# Editing a Nanobody Against a Bacterial Four Helix Bundle Protein

The target was a bacterial four helix bundle protein: MTQPSSKYDLEERTAQFGESVIILCRTIKQDSICSPIINQLIRSATSIGANYSEANAASSRKDFSNKIFICKKEAQETRHWLRMLRTALPSLAEPPEPIVSECQELTLIFQKITSSLRQNTGTLKIDKLKI

The starting binder was a nanobody, numbered here sequentially along its chain: EVQLVESGGGLVQPGGSLRLSCAASGFSVRTSGVAWFRQAPGKEREGVSGINPLIAKTYYADSVKGRFTISSDNAKNTVYLQMNSLRPEDTAVYYCARRRPGKSELLEPSSLDYWGKGTLVTVSS

The predicted pose of the binder on its target:
Amino acid sequence: MTQPSSKYDLEERTAQFGESVIILCRTIKQDSICSPIINQLIRSATSIGANYSEANAASSRKDFSNKIFICKKEAQETRHWLRMLRTALPSLAEPPEPIVSECQELTLIFQKITSSLRQNTGTLKIDKLKI
Amino acid sequence: EVQLVESGGGLVQPGGSLRLSCAASGFSVRTSGVAWFRQAPGKEREGVSGINPLIAKTYYADSVKGRFTISSDNAKNTVYLQMNSLRPEDTAVYYCARRRPGKSELLEPSSLDYWGKGTLVTVSS
Repeated sequence: MTQPSSKYDLEERTAQFGESVIILCRTIKQDSICSPIINQLIRSATSIGANYSEANAASSRKDFSNKIFICKKEAQETRHWLRMLRTALPSLAEPPEPIVSECQELTLIFQKITSSLRQNTGTLKIDKLKI
Repeated sequence: EVQLVESGGGLVQPGGSLRLSCAASGFSVRTSGVAWFRQAPGKEREGVSGINPLIAKTYYADSVKGRFTISSDNAKNTVYLQMNSLRPEDTAVYYCARRRPGKSELLEPSSLDYWGKGTLVTVSS
């Protein structure tokens, strides 16, 4: 690995993603169209890290699996709200490509984790996942 | 361990250019924010420029807008400050620093948690 980044630093990575969404949203002038979208975006984006933190504290494989599945769902929902926000802000407009790309990367990471859990009944395999 | 190492400082004539580099380790520049500060003799440390790559935002103090450009090379985990049209009042030690987790402002000293040791820029005839 050439970067110090993300070997198993996914908890920090998801926290930083949520922080970045909050910071982005603070730059947006609120109106009656954007406010409902921003509300949903912030909830879903910050829930990714919250549920991943809970997964790391899981007391059972089933609990861990359930929390990772929620992380995936929240990442997919966050991607949806980023698209909605882009439409609502046509001038500037848009969630920047890097945060959209990071959301997609997180979605793929959680998809890999959930796929690994389904394939390996009784055994959790995280060490092969690229993160 | 988090480290930031500045380089590229030196002596330059007014109107000249320098490019400063901030090599980061122990954290990802792409997912964090990094800022440049400067401190001239007898003055308080002041924010110069900042970058938050994940949200594609760059920030500049009014005194450097149009002359300085901040950028990042995420593959090298490095932030650059291109300084053009340098003036004697730009003479200072330049520091790069990492955004403190949980803080949103980049050009306030209290929002930074790790600082480099600095690189001296002298603009003089």

All structures and effects on binding came from a structure prediction model, so they were plausible estimates rather than measurements.

## CDR2 and CDR3 along the target's helix

Round 1 introduced N52F, K57I and S104T into the starting design, and predicted binding was stronger. The binder's Asn52 had only grazed target Ser20 and Ile23, whereas Phe52 rested against Ile23, plausibly a better match for that nonpolar side chain. Binder Thr104 kept the serine's contact with the same isoleucine. Meanwhile, Ile57 made less contact with target Thr27 than the lysine had, and binder Ser32 lost its hydrogen bond to target Gln16. No edit could be credited alone, and all three were carried forward in the current lead.

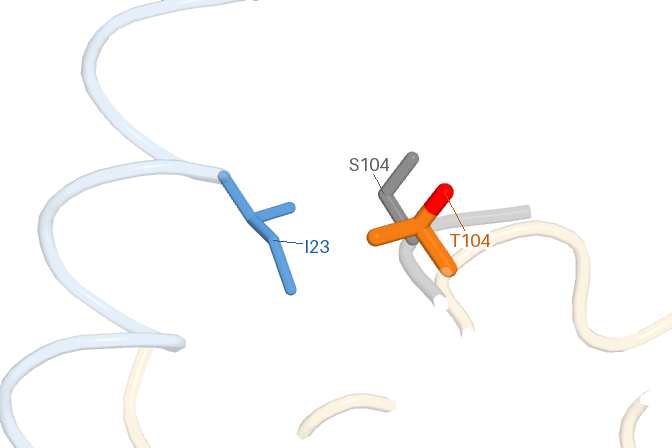
The S104T edit beside target Ile23, with the old side chain in gray, the new one in orange and the target in blue. Only one of the repeated predictions is pictured each time, with dashes for its possible hydrogen bonds; the discussion ignores those that don't recur across predictions.

In round 2, F52P was predicted to impair binding. Proline hardly reached target Ile23, and the binder shifted its position. Binder Pro53 settled against target Ser20 and Ile23, and binder Ser32 regained its hydrogen bond, but binder Ala56 came away from target Pro96. The new contacts apparently did not make up for the missing aromatic ring, so Phe52 stayed.

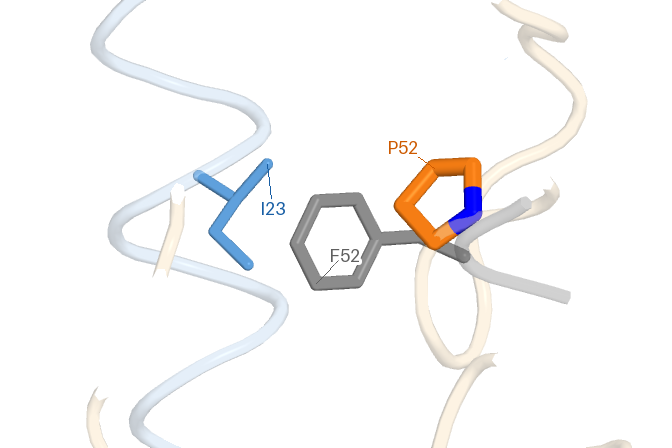
The F52P edit next to target Ile23.

Round 3 tested P101Q, which was predicted to be tolerated, with little change in binding. Binder Pro101 had lightly touched target Glu12 and Glu19, while the glutamine lay against Glu12 and formed a hydrogen bond with it. Polar groups give up bonds to water when they pair, which may explain why this added so little. The edit was not retained.

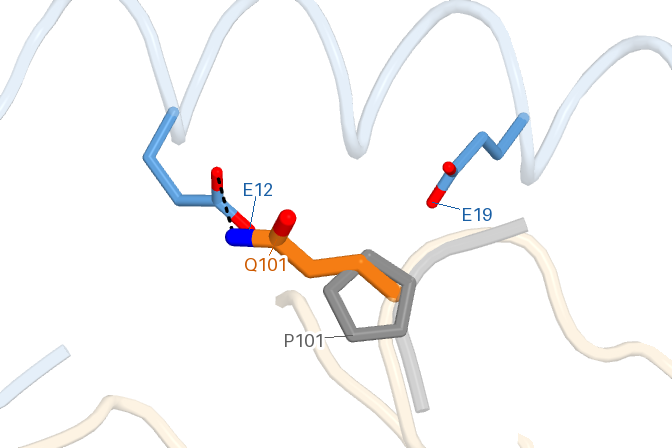
The P101Q edit with target Glu12 and Glu19.

## The nonpolar patch and the flanking glutamates

Round 4 combined S32T, I55F and Y59F, and the predicted effect was strongly negative. The variant could not be placed reliably on the target and was dropped. In the current lead, Ile55 fitted among target Ser20, Ile23, Leu24 and Ile99, while binder Ser32 and Tyr59 made only marginal contacts. A phenyl ring may have been too bulky for the isoleucine's niche, although the other edits could have contributed.

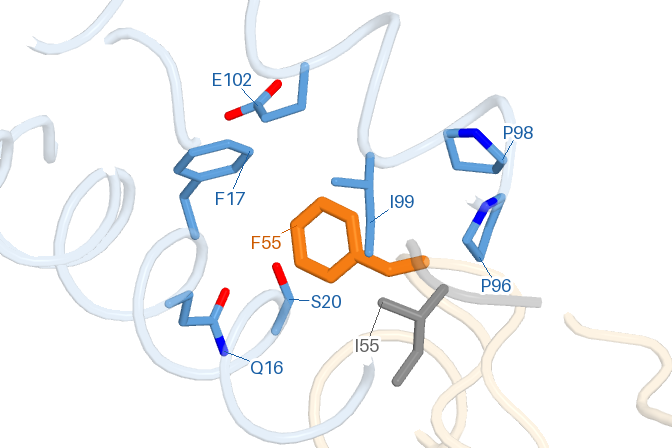
The I55F edit among target residues including Phe17, Ser20, Pro96 and Ile99.

With R30K and R99S in round 5, predicted affinity fell sharply. Binder Arg30 had formed salt bridges with target Glu102 and Glu105, despite the nearby positive charge of target Arg13. Lysine, which lacks arginine's broad guanidinium group, kept only the bridge to Glu105. Binder Ser99 could not replace the arginine's salt bridge to target Glu19, and the backbone of binder Gly102 also lost its hydrogen bond to that glutamate. Losses at either site could have been responsible, and both arginines were kept.

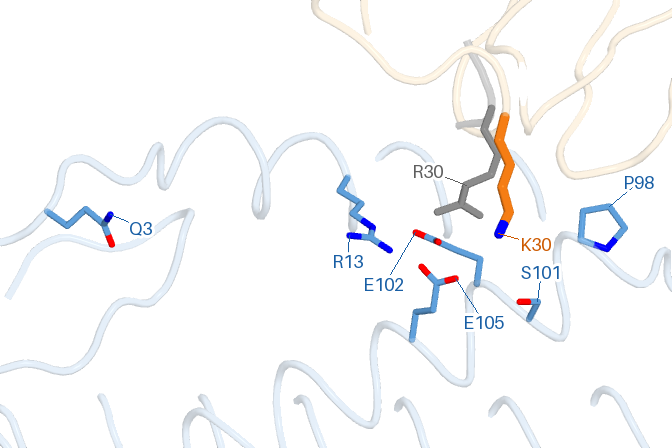
The R30K edit with nearby target residues, including Arg13, Glu102 and Glu105.

Round 6 paired F52W with L54G and was predicted to be severely damaging. No dependable bound arrangement emerged, and the current lead stood. Binder Leu54 had nestled against target Ser20, Pro98, Ile99 and Glu102, with a hydrogen bond between its backbone and that of Ile99. Glycine removed that side chain and probably loosened the loop, while tryptophan may have crowded target Ile23, where the phenylalanine had rested.

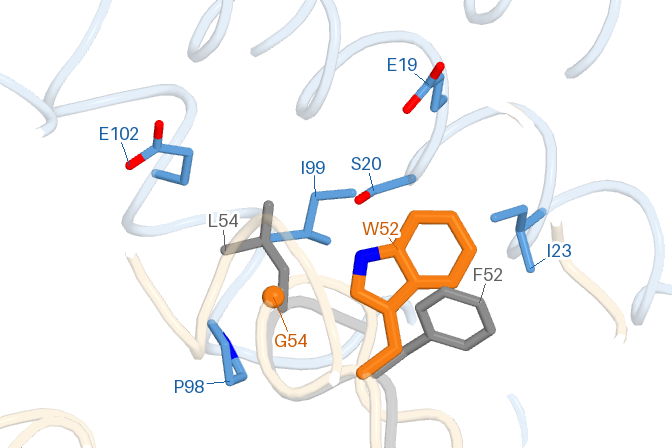
The L54G and F52W edits overlaid on the earlier design's pose, with target residues including Ser20, Ile23, Pro98 and Ile99.

F27P and I55D followed in round 7, and predicted binding was much weaker. The binder's placement was again uncertain. Aspartate at position 55 would have put a charge against target Ile23, Leu24 and Ile99, nonpolar residues that offer nothing in exchange for lost water. Binder Phe27 had no lasting contact with the target, but a proline there could have distorted CDR1. Neither edit was kept.

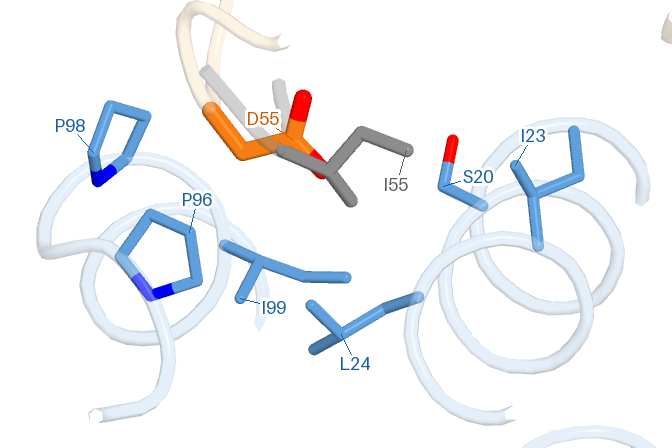
The I55D edit overlaid on the earlier design's pose, near target residues including Ser20, Ile23, Leu24 and Ile99.

In round 8, G102D and T104A were predicted to impair binding greatly. The modelled complex was too uncertain for its contacts to be read, and the pair was discarded. Binder Gly102 had offered a backbone hydrogen bond to target Glu19, so an aspartate there might have repelled the glutamate or strained the loop. Alanine at binder position 104 also left less side chain to cover target Ile23.

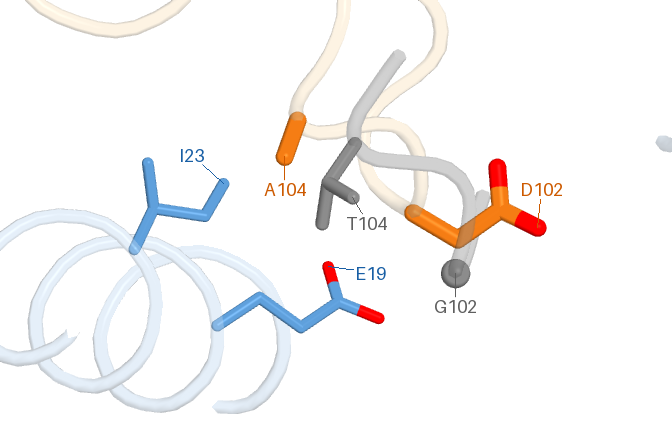
The T104A and G102D edits with target Glu19 and Ile23.

## The base of CDR1 and the tip of CDR2

Round 9 made the single edit V34M, and predicted affinity rose. Neither valine nor methionine at this binder position touched the target consistently, so the contacts did not explain the gain. An indirect effect on how the nanobody supported its loops was one possibility. The Met34 variant became the current lead.

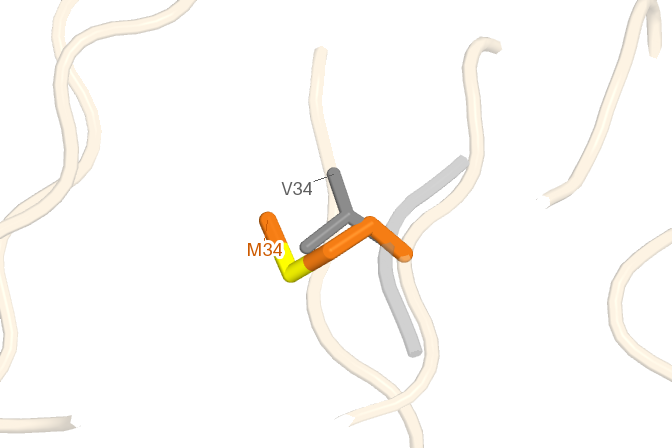
The V34M edit, with no target residue close enough to be drawn.

For L54M in round 10, the predicted effect was negative. Methionine preserved the backbone hydrogen bond to target Ile99 and still lay against Ile99 and Glu102, but it met target Phe17 in place of Pro98. Both side chains are nonpolar, so the result suggested that leucine's branched shape suited this site better than a longer, more flexible chain. Leu54 remained in the binder.

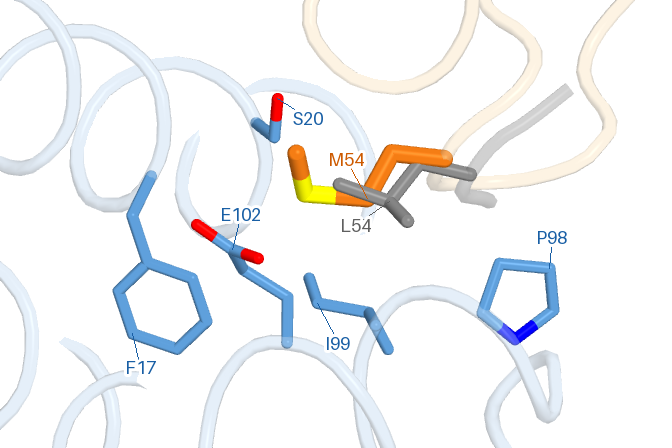
The L54M edit among target Phe17, Ser20, Pro98, Ile99 and Glu102.

## Around target Glu19, Ile23 and Thr27

Round 11 brought Y59R and T104L, and predicted binding was weaker. Binder Tyr59 had skimmed target Ile23, whereas arginine found no consistent partner. Binder Leu104 maintained contact with Ile23 and extended to target Arg26, yet this wider reach yielded no net benefit. The cost could not be assigned to either edit, and both were set aside.

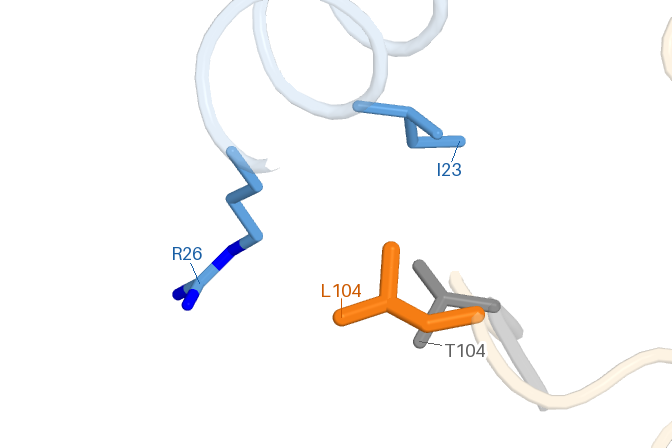
The T104L edit beside target Ile23 and Arg26.

The edits of round 12, P101N and G102F, were predicted to be highly damaging. Binder Asn101 only brushed target Glu12, and Phe102 made a glancing contact with target Glu19 in place of the glycine's backbone hydrogen bond. Because position 101 had tolerated glutamine, loss of the glycine was the likelier cause, though it was not isolated. Glycine can adopt backbone angles that other residues resist, which may have enabled that bond. The current lead was unchanged.

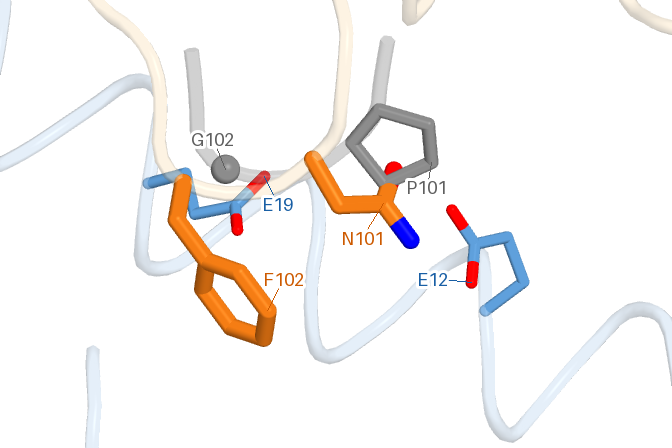
The G102F and P101N edits with target Glu12 and Glu19.

Round 13 tried I57K with D113E, and predicted affinity fell. Binder Ile57 had made light contact with target Ile23, Leu24 and Thr27, but the restored lysine grazed only Thr27. Neither acidic residue at binder position 113 engaged the target steadily. This hinted that a nonpolar residue at position 57 was useful at the edge of the patch, although an indirect effect of D113E remained possible. Neither edit went forward.

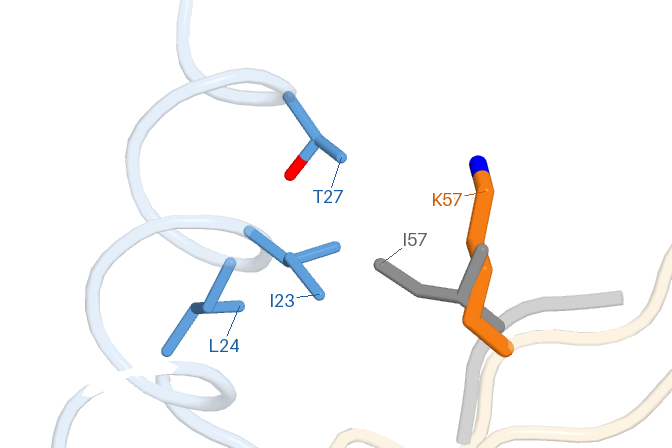
The I57K edit near target Ile23, Leu24 and Thr27.

When round 14 combined A56G, I57R and T104V, predicted binding became far weaker. Binder Arg57 leaned on target Thr27 and formed a hydrogen bond with it, and binder Val104 still covered target Ile23. However, Gly56 lost the alanine's faint contact with target Pro96, and binder Leu54 and Ile55 both ceased to press against target Ile99. Disturbing that nonpolar cluster probably outweighed the new hydrogen bond, and the variant was dropped.

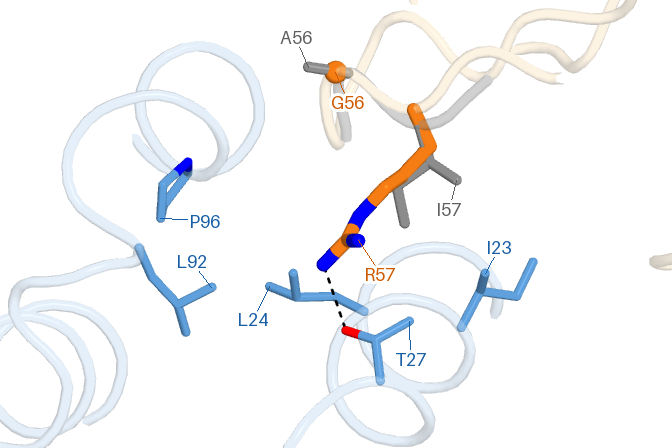
The I57R and A56G edits with target Ile23, Leu24, Thr27, Leu92 and Pro96.

## Toward the target's amino terminus

In round 15, G26D and P101A were predicted to be advantageous. Binder Gly26 had grazed target Ser5, while the aspartate lightly touched target Ser6, Lys7 and Tyr8. Binder Ala101 stayed just within reach of target Glu19 but no longer met Glu12. Attraction between the aspartate and Lys7, or relaxation of CDR3 without its proline, might have helped, but such faint contacts did not settle the cause. Both edits entered the current lead.

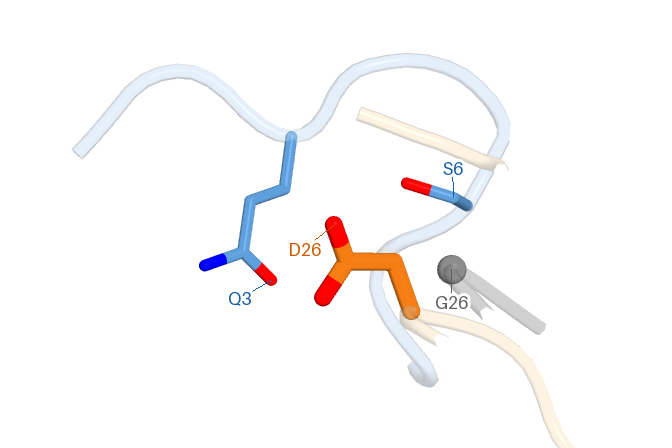
The G26D edit near target Gln3 and Ser6.

Round 16 introduced T31H and I55Y, and predicted affinity fell steeply. No trustworthy binding position was found, and the edits were abandoned. Binder Thr31 had rested against target Gln16 and formed a hydrogen bond with it, an arrangement that histidine might not reproduce. Tyrosine, like phenylalanine earlier, may have overfilled the space that binder Ile55 occupied among target Ser20, Ile23, Leu24 and Ile99.

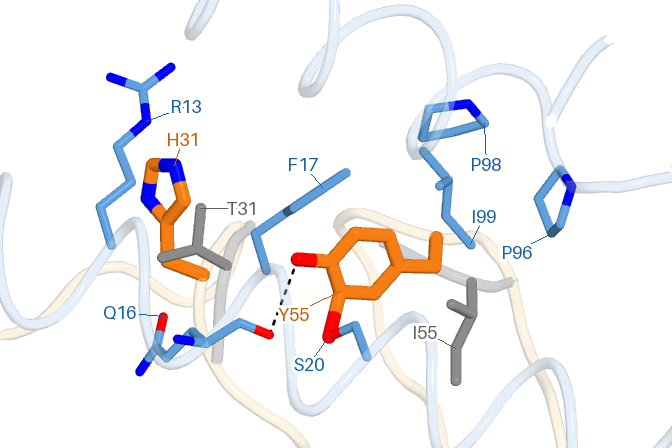
The I55Y and T31H edits with target residues including Arg13, Gln16, Ser20 and Ile99.

Round 17 tested Y114W, and the predicted effect was essentially neutral. Neither aromatic residue at this binder position made a persistent contact with the target, which was consistent with the lack of change. The current lead kept its tyrosine.

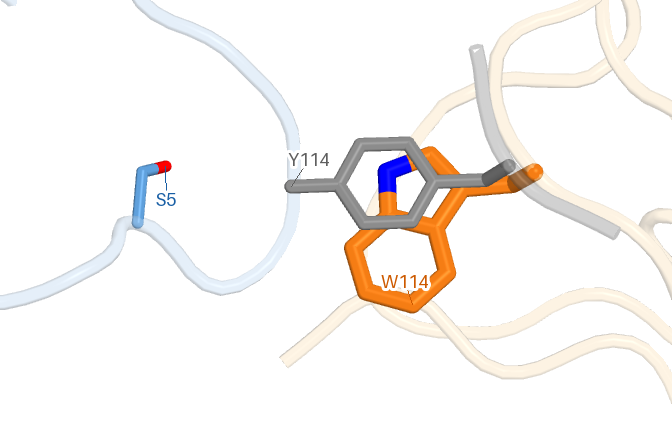
The Y114W edit with target Ser5.

## The whole interface

The best design came from round 15 and carried G26D, V34M, N52F, K57I, P101A and S104T. Its predicted binding was far stronger than that of the starting nanobody, and its interface was modelled with confidence.

Its sequence was: EVQLVESGGGLVQPGGSLRLSCAASDFSVRTSGMAWFRQAPGKEREGVSGIFPLIAITYYADSVKGRFTISSDNAKNTVYLQMNSLRPEDTAVYYCARRRAGKTELLEPSSLDYWGKGTLVTVSS

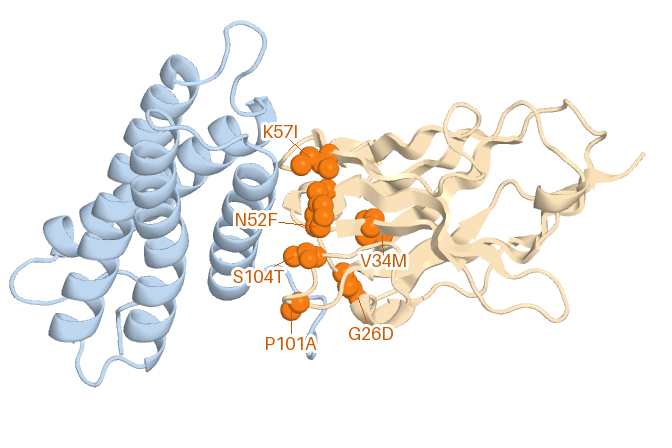
The final complex, with the target in pale blue, the binder in pale orange and the side chains that differ from the start as orange spheres.

The predictions favored a closely fitted nonpolar center. Binder Leu54 lay against target Ser20, Pro98, Ile99 and Glu102 and made a backbone hydrogen bond with Ile99, while binder Ile55 spanned target Ser20, Ile23, Leu24 and Ile99. The binder's aromatic Phe52 and compact Thr104 covered target Ile23, and its small Ala56 met target Pro96. Isoleucine appeared preferable to a positively charged residue at binder position 57.

Around that center, the predictions favored arginines facing the target's glutamates, with binder Arg30 bridging Glu102 and Glu105 and binder Arg99 bridging Glu19. The backbone of binder Gly102 also bonded to Glu19. The binder's small polar Thr31 and Ser32 formed hydrogen bonds with target Gln16, and its Ser28 rested on target Tyr8. Binder Met34, and Asp26 together with Ala101, were favored for reasons the contacts left unclear.

The clearest changes to avoid, each tested alone, were proline at binder position 52 and methionine at 54. Combined edits also argued, less directly, against an aromatic or charged residue at 55, glycine at 54 or 56, replacing Gly102, and giving up the two arginines. Extra hydrogen bonds at the rim did not ensure stronger predicted binding, and the favored designs kept branched nonpolar side chains at the center with the flanking salt bridges intact.